The target is a C2H2-type domain-containing protein from an Acidobacteriota bacterium.

Target sequence: MPNYRCPMCRKICAEHLDLARHYLGQTDKKHKEWLKTQGLSYAALIKAQVTEFGNKGYEALAEVLKKEATVIDEI

Starting nanobody, numbered sequentially along its chain: DVQLQASGGGSVQAGGSLRLSCVASQNINYPHEMGWYRQVPGSQRERVALIMGDYIYYAGSVEGRFTISRDNAKNSIYLQMNNLKPEDSAVYYCRADLDRSYWGQGTQVTVSS

Predicted starting complex, target first:
């Protein structure tokens, strides 16, 4: 099974959902700005994650990360 | 790995108060989702209270009675539980989401009528 690296830092996770957990814990300008380029809002994702049933915030970001995160270890 | 240690449970009469604490073994950045869940035997764990950045969620059954808080300097979250009811009796677990979900051991809360 491949691992995935955050597009904005060196963090590597085994699943896109875990990478989304990591990503939403980052507060620096670089992570926030990249999220905007993907058509997402940091505040909206966090609000969805906390206030809606399930993992709506993480899941929305994970779908983007499936396309954008670097695949590691599986050649 | 992150270790979470929950404490502060106990027995109390209905109407009483307890304060739960959960201490992490390493720094927990304030924007990460953290929270409290509870479980009675034979049932699934249920969300009680969550905090993520500036956003807070409470289950409807505890809203107005329970307060979650975070102290980043102590790597801790707390659950102040007021006006306790027998229905609040459960094992309470803390959780932190970092690069995955981490769970504490449970702390028992027992509310007698």
């Amino acid at each position: 099974m491949p691992n995935y690296r955050c597009p904005m830092c060196r963090k590597i996770c085994a699943e896109h959902l875990d990478l989304a957990r990591h990503y939403l814990g980052q507060t620096d300008k670089k992570h926030k700005e990249w999220l905007k380029t993907q058509g997402l809002s940091y505040a909206a994702l966090i609000k969805a994650q906390v206030t809606e049933f399930g993992n709506k915030g993480y899941e929305a970001l994970a779908e983007v990360l499936k396309k954008e995160a670097t695949v590691i270890d599986e050649i | 790995d992150v270790q979470l240690q929950a404490s502060g449970g106990g027995s109390v009469q209905a109407g009483g108060s307890l304060r739960l604490s959960c201490v992490a073994s390493q720094n927990i950045n304030y924007p990460h989702e953290m929270g409290w869940y509870r479980q009675v035997p034979g049932s699934q764990r249920e969300r009680v209270a969550l905090i993520m950045g500036d956003y807070i969620y409470y289950a409807g059954s505890v809203e107005g009675r329970f307060t979650i808080s975070r102290d980043n300097a102590k790597n801790s979250i707390y659950l102040q539980m007021n006006n306790l009811k027998p229905e609040d009796s459960a094992v309470y677990y803390c959780r932190a989401d970092l690069d995955r979900s981490y769970w504490g051991q449970g702390t028992q809360v027992t509310v007698s009528s």

All structures and binding effects here are model predictions, and experiments might show something different.

What happens with E33L, given that the binder's Glu33, in CDR1, hydrogen-bonds to the target's helical residues Gln49 and Tyr58? Predicted binding is far stronger, and this variant becomes the best design so far. Leu33 only grazes those two residues, while the binder's framework residue Arg47 gains a hydrogen bond to the backbone of target Val50. Burying a charged glutamate may cost more in lost hydration than its hydrogen bonds repay.

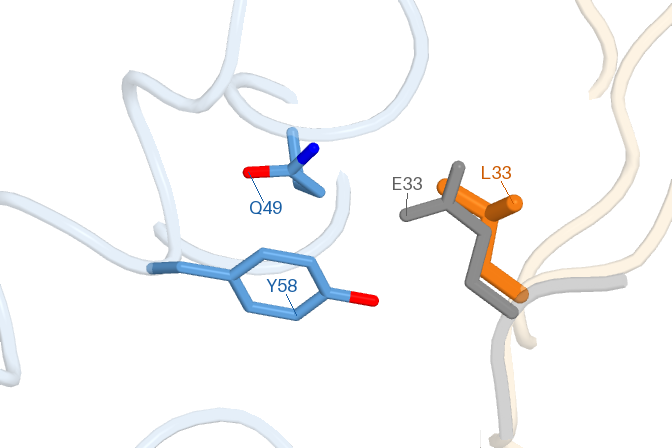
E33L beside target Gln49 and Tyr58, with the old side chain gray, the new one orange and target residues blue. These views use one predicted model apiece and draw its polar contacts as dashes; the description keeps to bonds found in a majority of the models.

Ser101 in CDR3 makes only slight contact with target Arg21, so what does S101E do? Predicted affinity is about the same, and serine stays. Glu101 forms a salt bridge with Arg21, but competition from water may leave that pairing little net value.

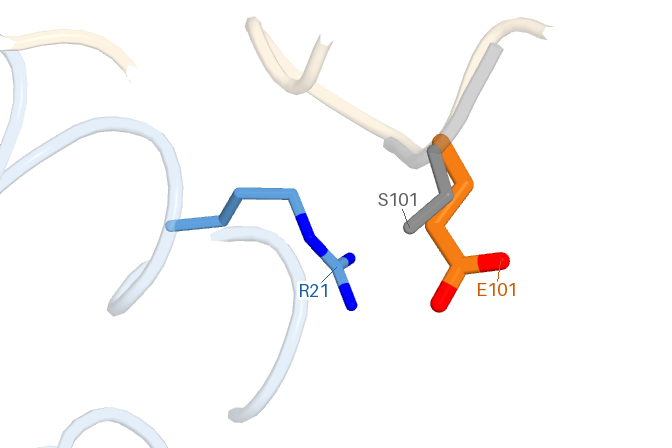
S101E shown with target Arg21.

How does L33Y fare, placing an aromatic ring where the binder's Leu33 brushes target Gln49 and Tyr58? The variant is an equally good predicted binder, so leucine remains. Tyr33 rests against Gln49 and binder Tyr57 picks up target Thr51, while binder Asp99 loses its packing against target Lys11. Position 33 appears to accept either an aliphatic or an aromatic side chain.

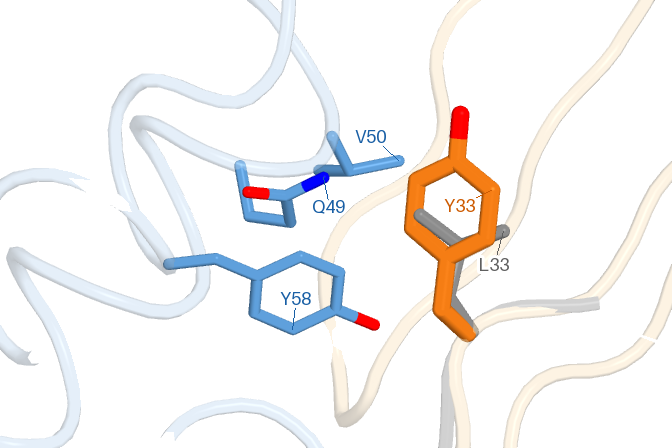
L33Y among target Gln49, Val50 and Tyr58.

His32 in CDR1 lies against target Gly25. What follows from H32P? The mutation is expected to reduce affinity and is dropped. Pro32 has no lasting contact with the target, and binder Met52 loses its packing against target Gln49 and Tyr58. Proline restricts the backbone and lacks an amide hydrogen, so it may reshape the loop and disturb its neighbors.

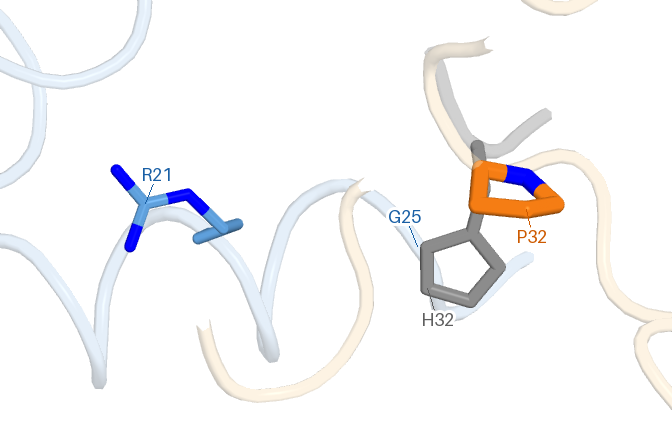
H32P near target Arg21 and Gly25.

Does I56V matter, shortening a CDR2 residue that just reaches target Val50? Predicted binding is essentially unchanged, and isoleucine is retained. Val56 makes no persistent target contact, which suggests that the original one contributes little.

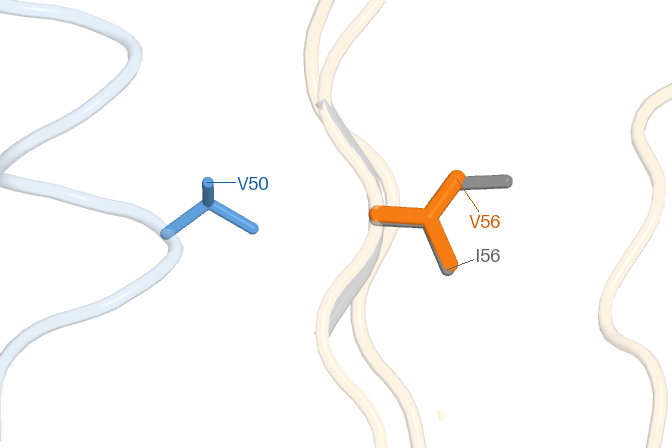
I56V shown with target Val50.

Leu98 in CDR3 lightly touches target Arg21 and His22. What comes of making it polar with L98Q? By the model, the variant is about as likely to bind, and it is not adopted. Gln98 keeps the same faint contacts, so a hydrophobic side chain seems unnecessary here.

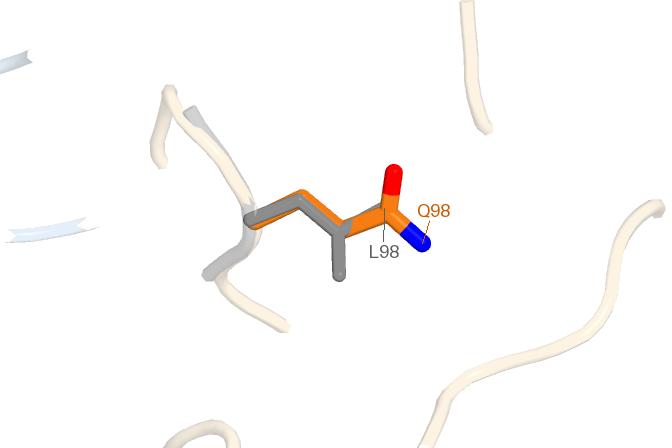
L98Q, with no target residue near enough to draw.

What is the effect of D99Y, when Asp99 in CDR3 sits against Lys11 in a target loop and forms a salt bridge with it? Predicted affinity holds level, and aspartate stays. Tyr99 lies against target Lys11, Cys13 and Asp18 and makes a backbone hydrogen bond with Arg21, while binder Tyr57 gains contact with target Thr51. These additions may roughly offset the lost charge pair.

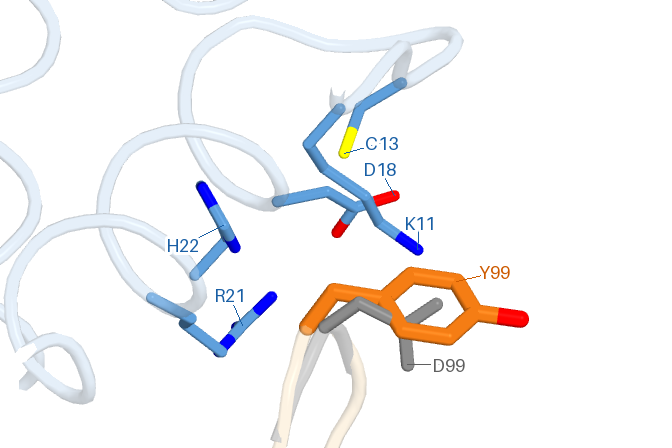
D99Y amid target Lys11, Cys13, Asp18, Arg21 and His22.

How does H32N turn out, putting a small amide in place of the binder ring that rests on target Gly25? Predicted affinity is higher, and H32N joins E33L in the best design so far. Asn32 only skims Gly25, so direct contacts do not explain the gain. Asparagine may favor a useful CDR1 shape that histidine suits less well and proline disrupts.

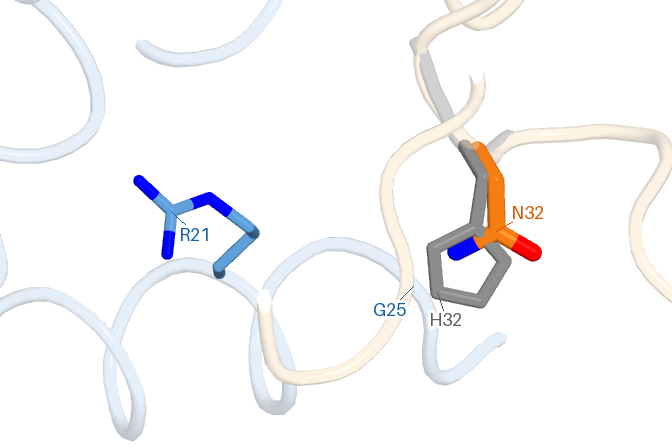
H32N near target Arg21 and Gly25.

Asp97 in CDR3 nestles against target Arg21 and Tyr58, with a salt bridge to the first and a hydrogen bond to the second. What does D97I do? The variant is far less likely to bind, by the model, and is discarded. No reliable binding pose emerges. Isoleucine can make neither polar interaction, which suggests that the aspartate anchors this part of the interface.

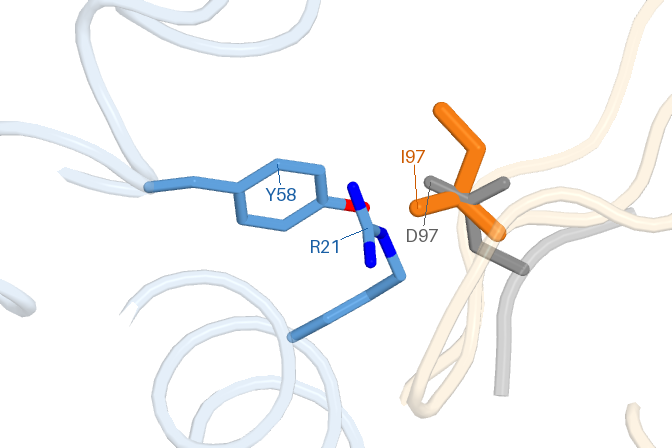
The D97I variant laid onto the earlier design's pose, with target Arg21 and Tyr58.

Tyr55 in CDR2 lies along the target's helical residues Ile46, Lys47 and Val50. What if Y55F removes its hydroxyl? Predicted binding is much the same, so tyrosine remains. Phe55 keeps those contacts and adds target Ala43, and binder Leu50 now meets target Val50. The ring probably does the work, with little help from the hydroxyl.

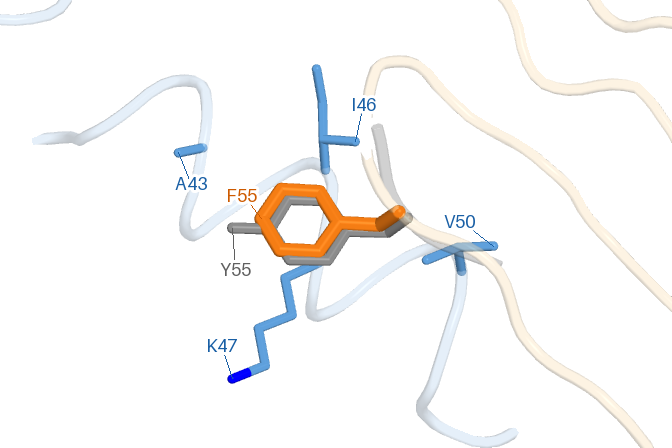
Y55F alongside target Ala43, Ile46, Lys47 and Val50.

What about L33N, a polar replacement of similar size for the binder leucine that grazes target Gln49 and Tyr58? This is a far poorer predicted binder, and leucine stays. Asn33 does hydrogen-bond to Tyr58, as glutamate does in the starting design. Since both fare poorly relative to leucine, while tyrosine matches it, the site seems to value nonpolar surface over hydrogen bonds.

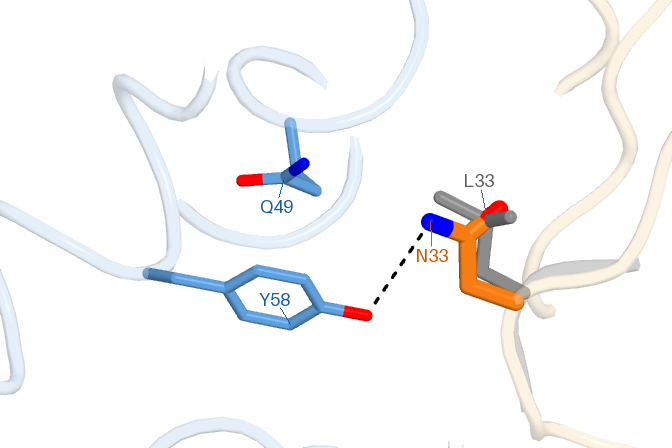
L33N beside target Gln49 and Tyr58.

Ile51 in CDR2 has only marginal contact with target Val50. How does the design respond to I51F? Predicted affinity is much lower, and the mutation is rejected. The model cannot place this variant on the target with confidence. So faint a contact hardly explains the loss, but the bulky ring may crowd the nanobody's own structure and displace CDR2.

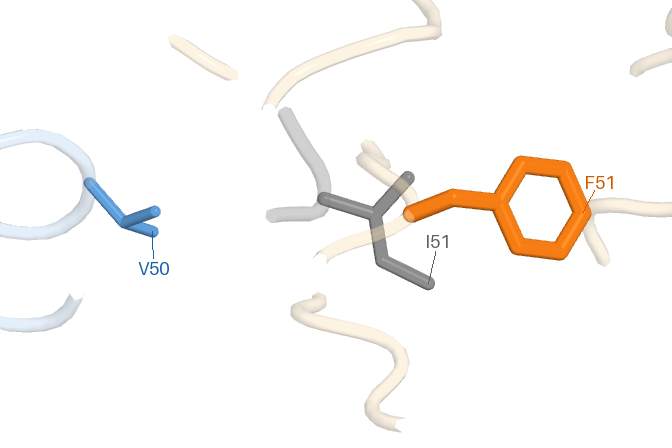
I51F shown with target Val50.

And what of I51M, which puts a flexible chain where binder Ile51 just reaches target Val50? Predicted binding is weaker, though the drop is smaller than with phenylalanine, and isoleucine is kept. Met51 still only brushes Val50. Binder Leu33 gains packing against target Gln49 and binder Ser101 a hydrogen bond to target Arg21, but the backbone hydrogen bond between binder Leu98 and target His22 disappears. These scattered shifts suggest that Ile51 helps set the shape of the binding surface.

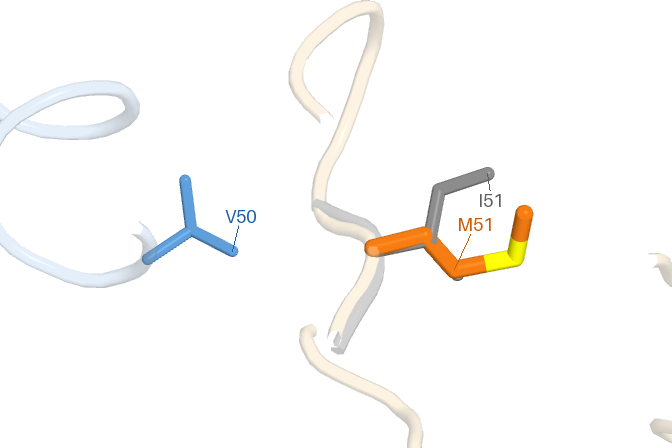
I51M shown with target Val50.

Pro31 in CDR1 sits against target Gly25 and Thr27, where a helix gives way to a loop. What does P31L bring? It is expected to enhance affinity, and it enters the best design so far alongside H32N+E33L. Leu31 keeps both contacts and also reaches target Tyr42. The added nonpolar packing is a likely reason, although a freer backbone could contribute.

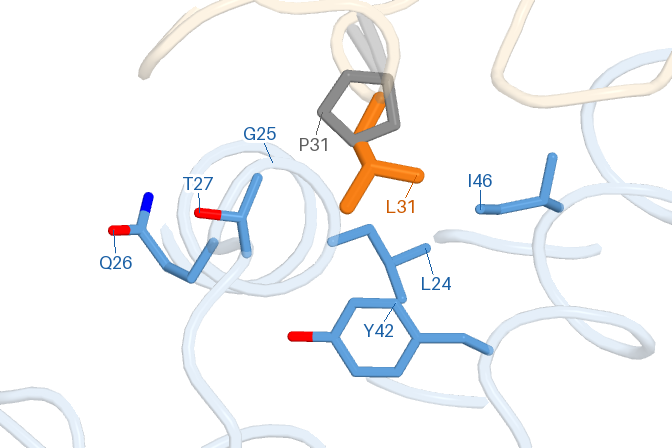
P31L among target Leu24, Gly25, Gln26, Thr27, Tyr42 and Ile46.

With binder Leu31 touching target Gly25, Thr27 and Tyr42, how does L31Y compare? The variant is a poorer predicted binder, so leucine remains. Tyr31 retains Gly25 and Thr27, adds target Lys32 and Ile46, and hydrogen-bonds to that lysine, but it loses Tyr42. Neither proline nor tyrosine packs against Tyr42, so leucine's fit there may matter more than a wider spread of contacts.

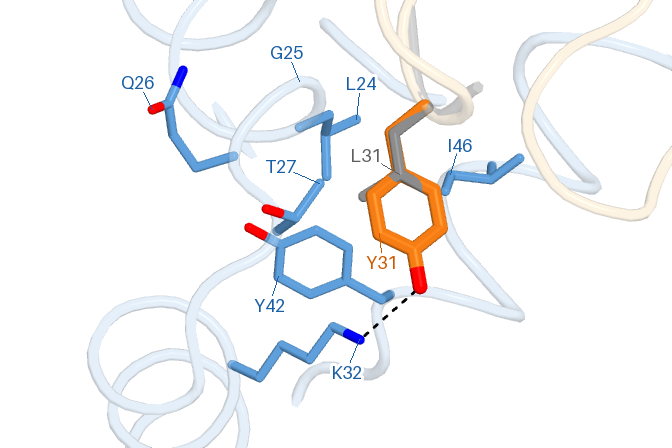
L31Y among target Leu24, Gly25, Gln26, Thr27, Lys32, Tyr42 and Ile46.

The backbone of binder Leu98 hydrogen-bonds to the backbone of target His22. Does L98F make a difference? Predicted affinity hardly moves, and the mutation is left out. Phe98 preserves that bond, and binder Asn29 gains packing against target Thr27. With glutamine also tolerated, position 98 appears to act mainly through its backbone.

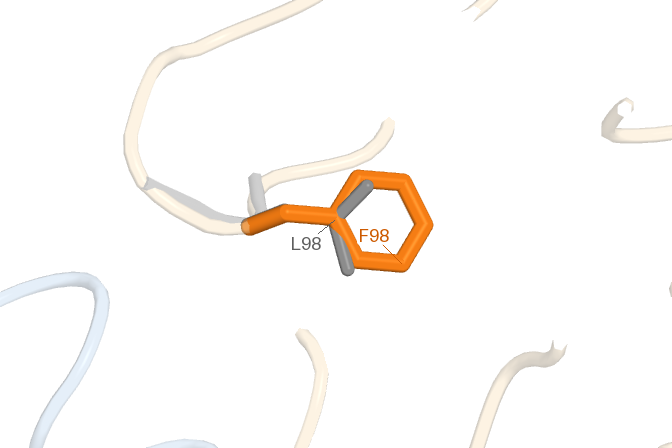
L98F, with no target residue close enough to be shown.

What results from D99S, which trims the binder aspartate that lies against target Lys11 and pairs with its charge? The variant is a comparable predicted binder, and aspartate stays. Ser99 trades the Lys11 contacts for a backbone hydrogen bond with target Arg21, and binder Leu98 loses its backbone bond to target His22. Since serine and tyrosine both serve, the salt bridge looks replaceable.

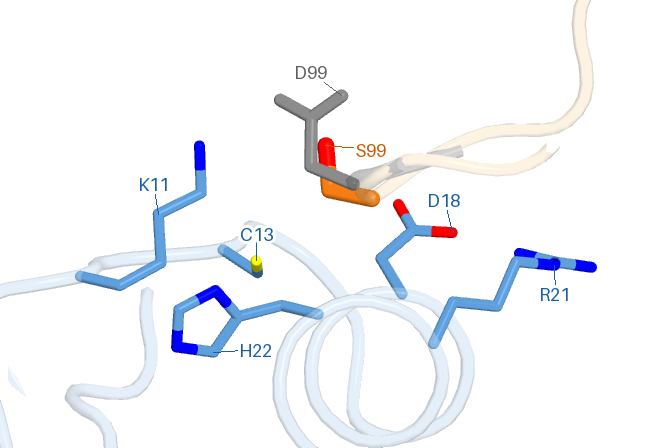
D99S amid target Lys11, Cys13, Asp18, Arg21 and His22.

Met52 in CDR2 fits against the target's helical residues Leu24, Ile46, Gln49 and Val50. What does M52R do there? Predicted binding is far weaker, and methionine is retained. The variant has no dependable pose from which to read contacts. Arginine would probably bring an unpaired charge into a largely hydrophobic patch.

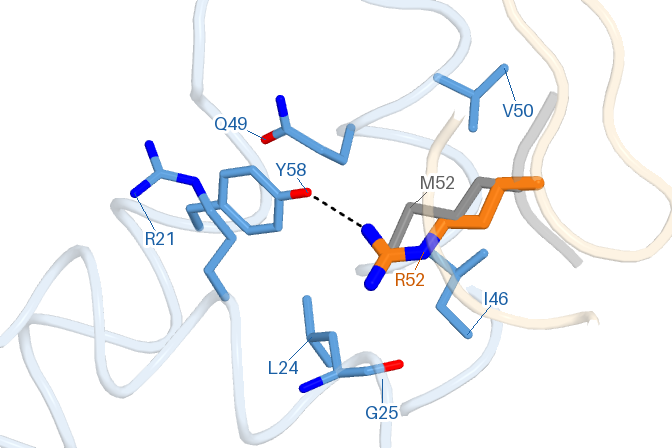
M52R with target Arg21, Leu24, Gly25, Ile46, Gln49, Val50 and Tyr58.

How does M52I fare, offering a branched hydrophobic side chain where binder Met52 meets target Leu24, Ile46, Gln49 and Val50? It is expected to reduce affinity sharply and is not kept. Again the model settles on no trustworthy pose. Hydrophobicity alone seems insufficient, and the patch may need the reach and flexibility of methionine's unbranched chain.

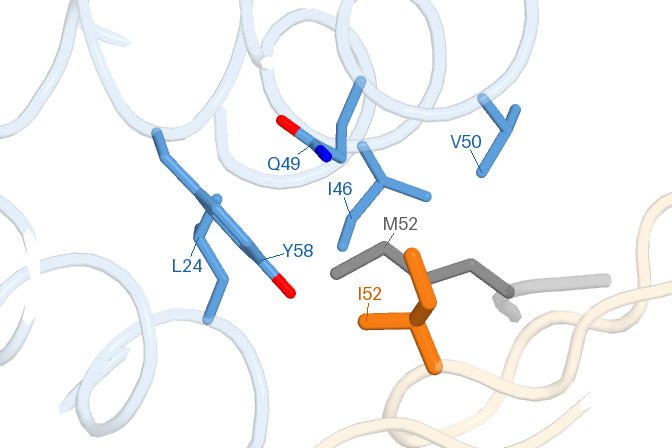
M52I with target Leu24, Ile46, Gln49, Val50 and Tyr58.

The best design overall carries P31L+H32N+E33L, all in CDR1. It is a far better predicted binder than the starting nanobody, and its interface is modelled with confidence.

Final sequence: DVQLQASGGGSVQAGGSLRLSCVASQNINYLNLMGWYRQVPGSQRERVALIMGDYIYYAGSVEGRFTISRDNAKNSIYLQMNNLKPEDSAVYYCRADLDRSYWGQGTQVTVSS

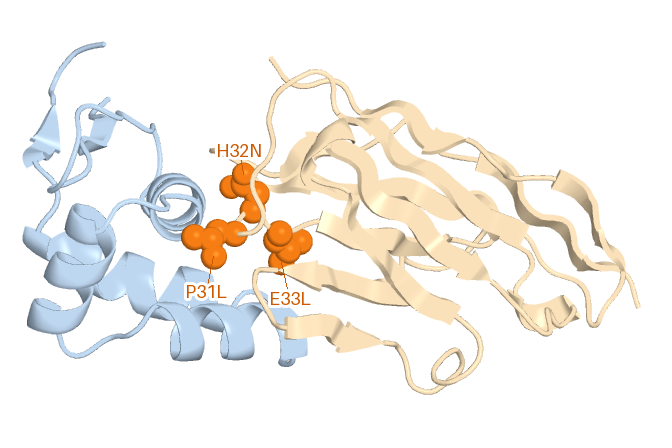
The whole final complex, with the target pale blue, the binder pale orange and the side chains that differ from the start as orange spheres.

Against this target, the predictions favor a binder that covers the hydrophobic helical surface around Leu24, Ile46 and Val50 and holds a polar anchor at Arg21 and Tyr58. On the binder, that means a flexible methionine at 52, an aromatic ring at 55 and aspartate at 97, with Ile51 probably supporting CDR2. In CDR1 they favor leucine at 31 to reach target Tyr42, asparagine at 32, and a largely nonpolar side chain such as leucine or tyrosine at 33. Binder Tyr57 adds packing against target Val50, and binder Asn29 and Arg47 hydrogen-bond to the target's backbone, though no variant tests these positions.

The predictions disfavor glutamate or asparagine at binder position 33, proline at 32, tyrosine in place of Leu31, phenylalanine or methionine at 51, arginine or isoleucine at 52, and isoleucine at 97. Binder positions 56, 98, 99 and 101 tolerate the mutations tried, without benefit. An added hydrogen bond or salt bridge does not by itself raise predicted affinity here, and the fit of each side chain to its surroundings appears to count for more.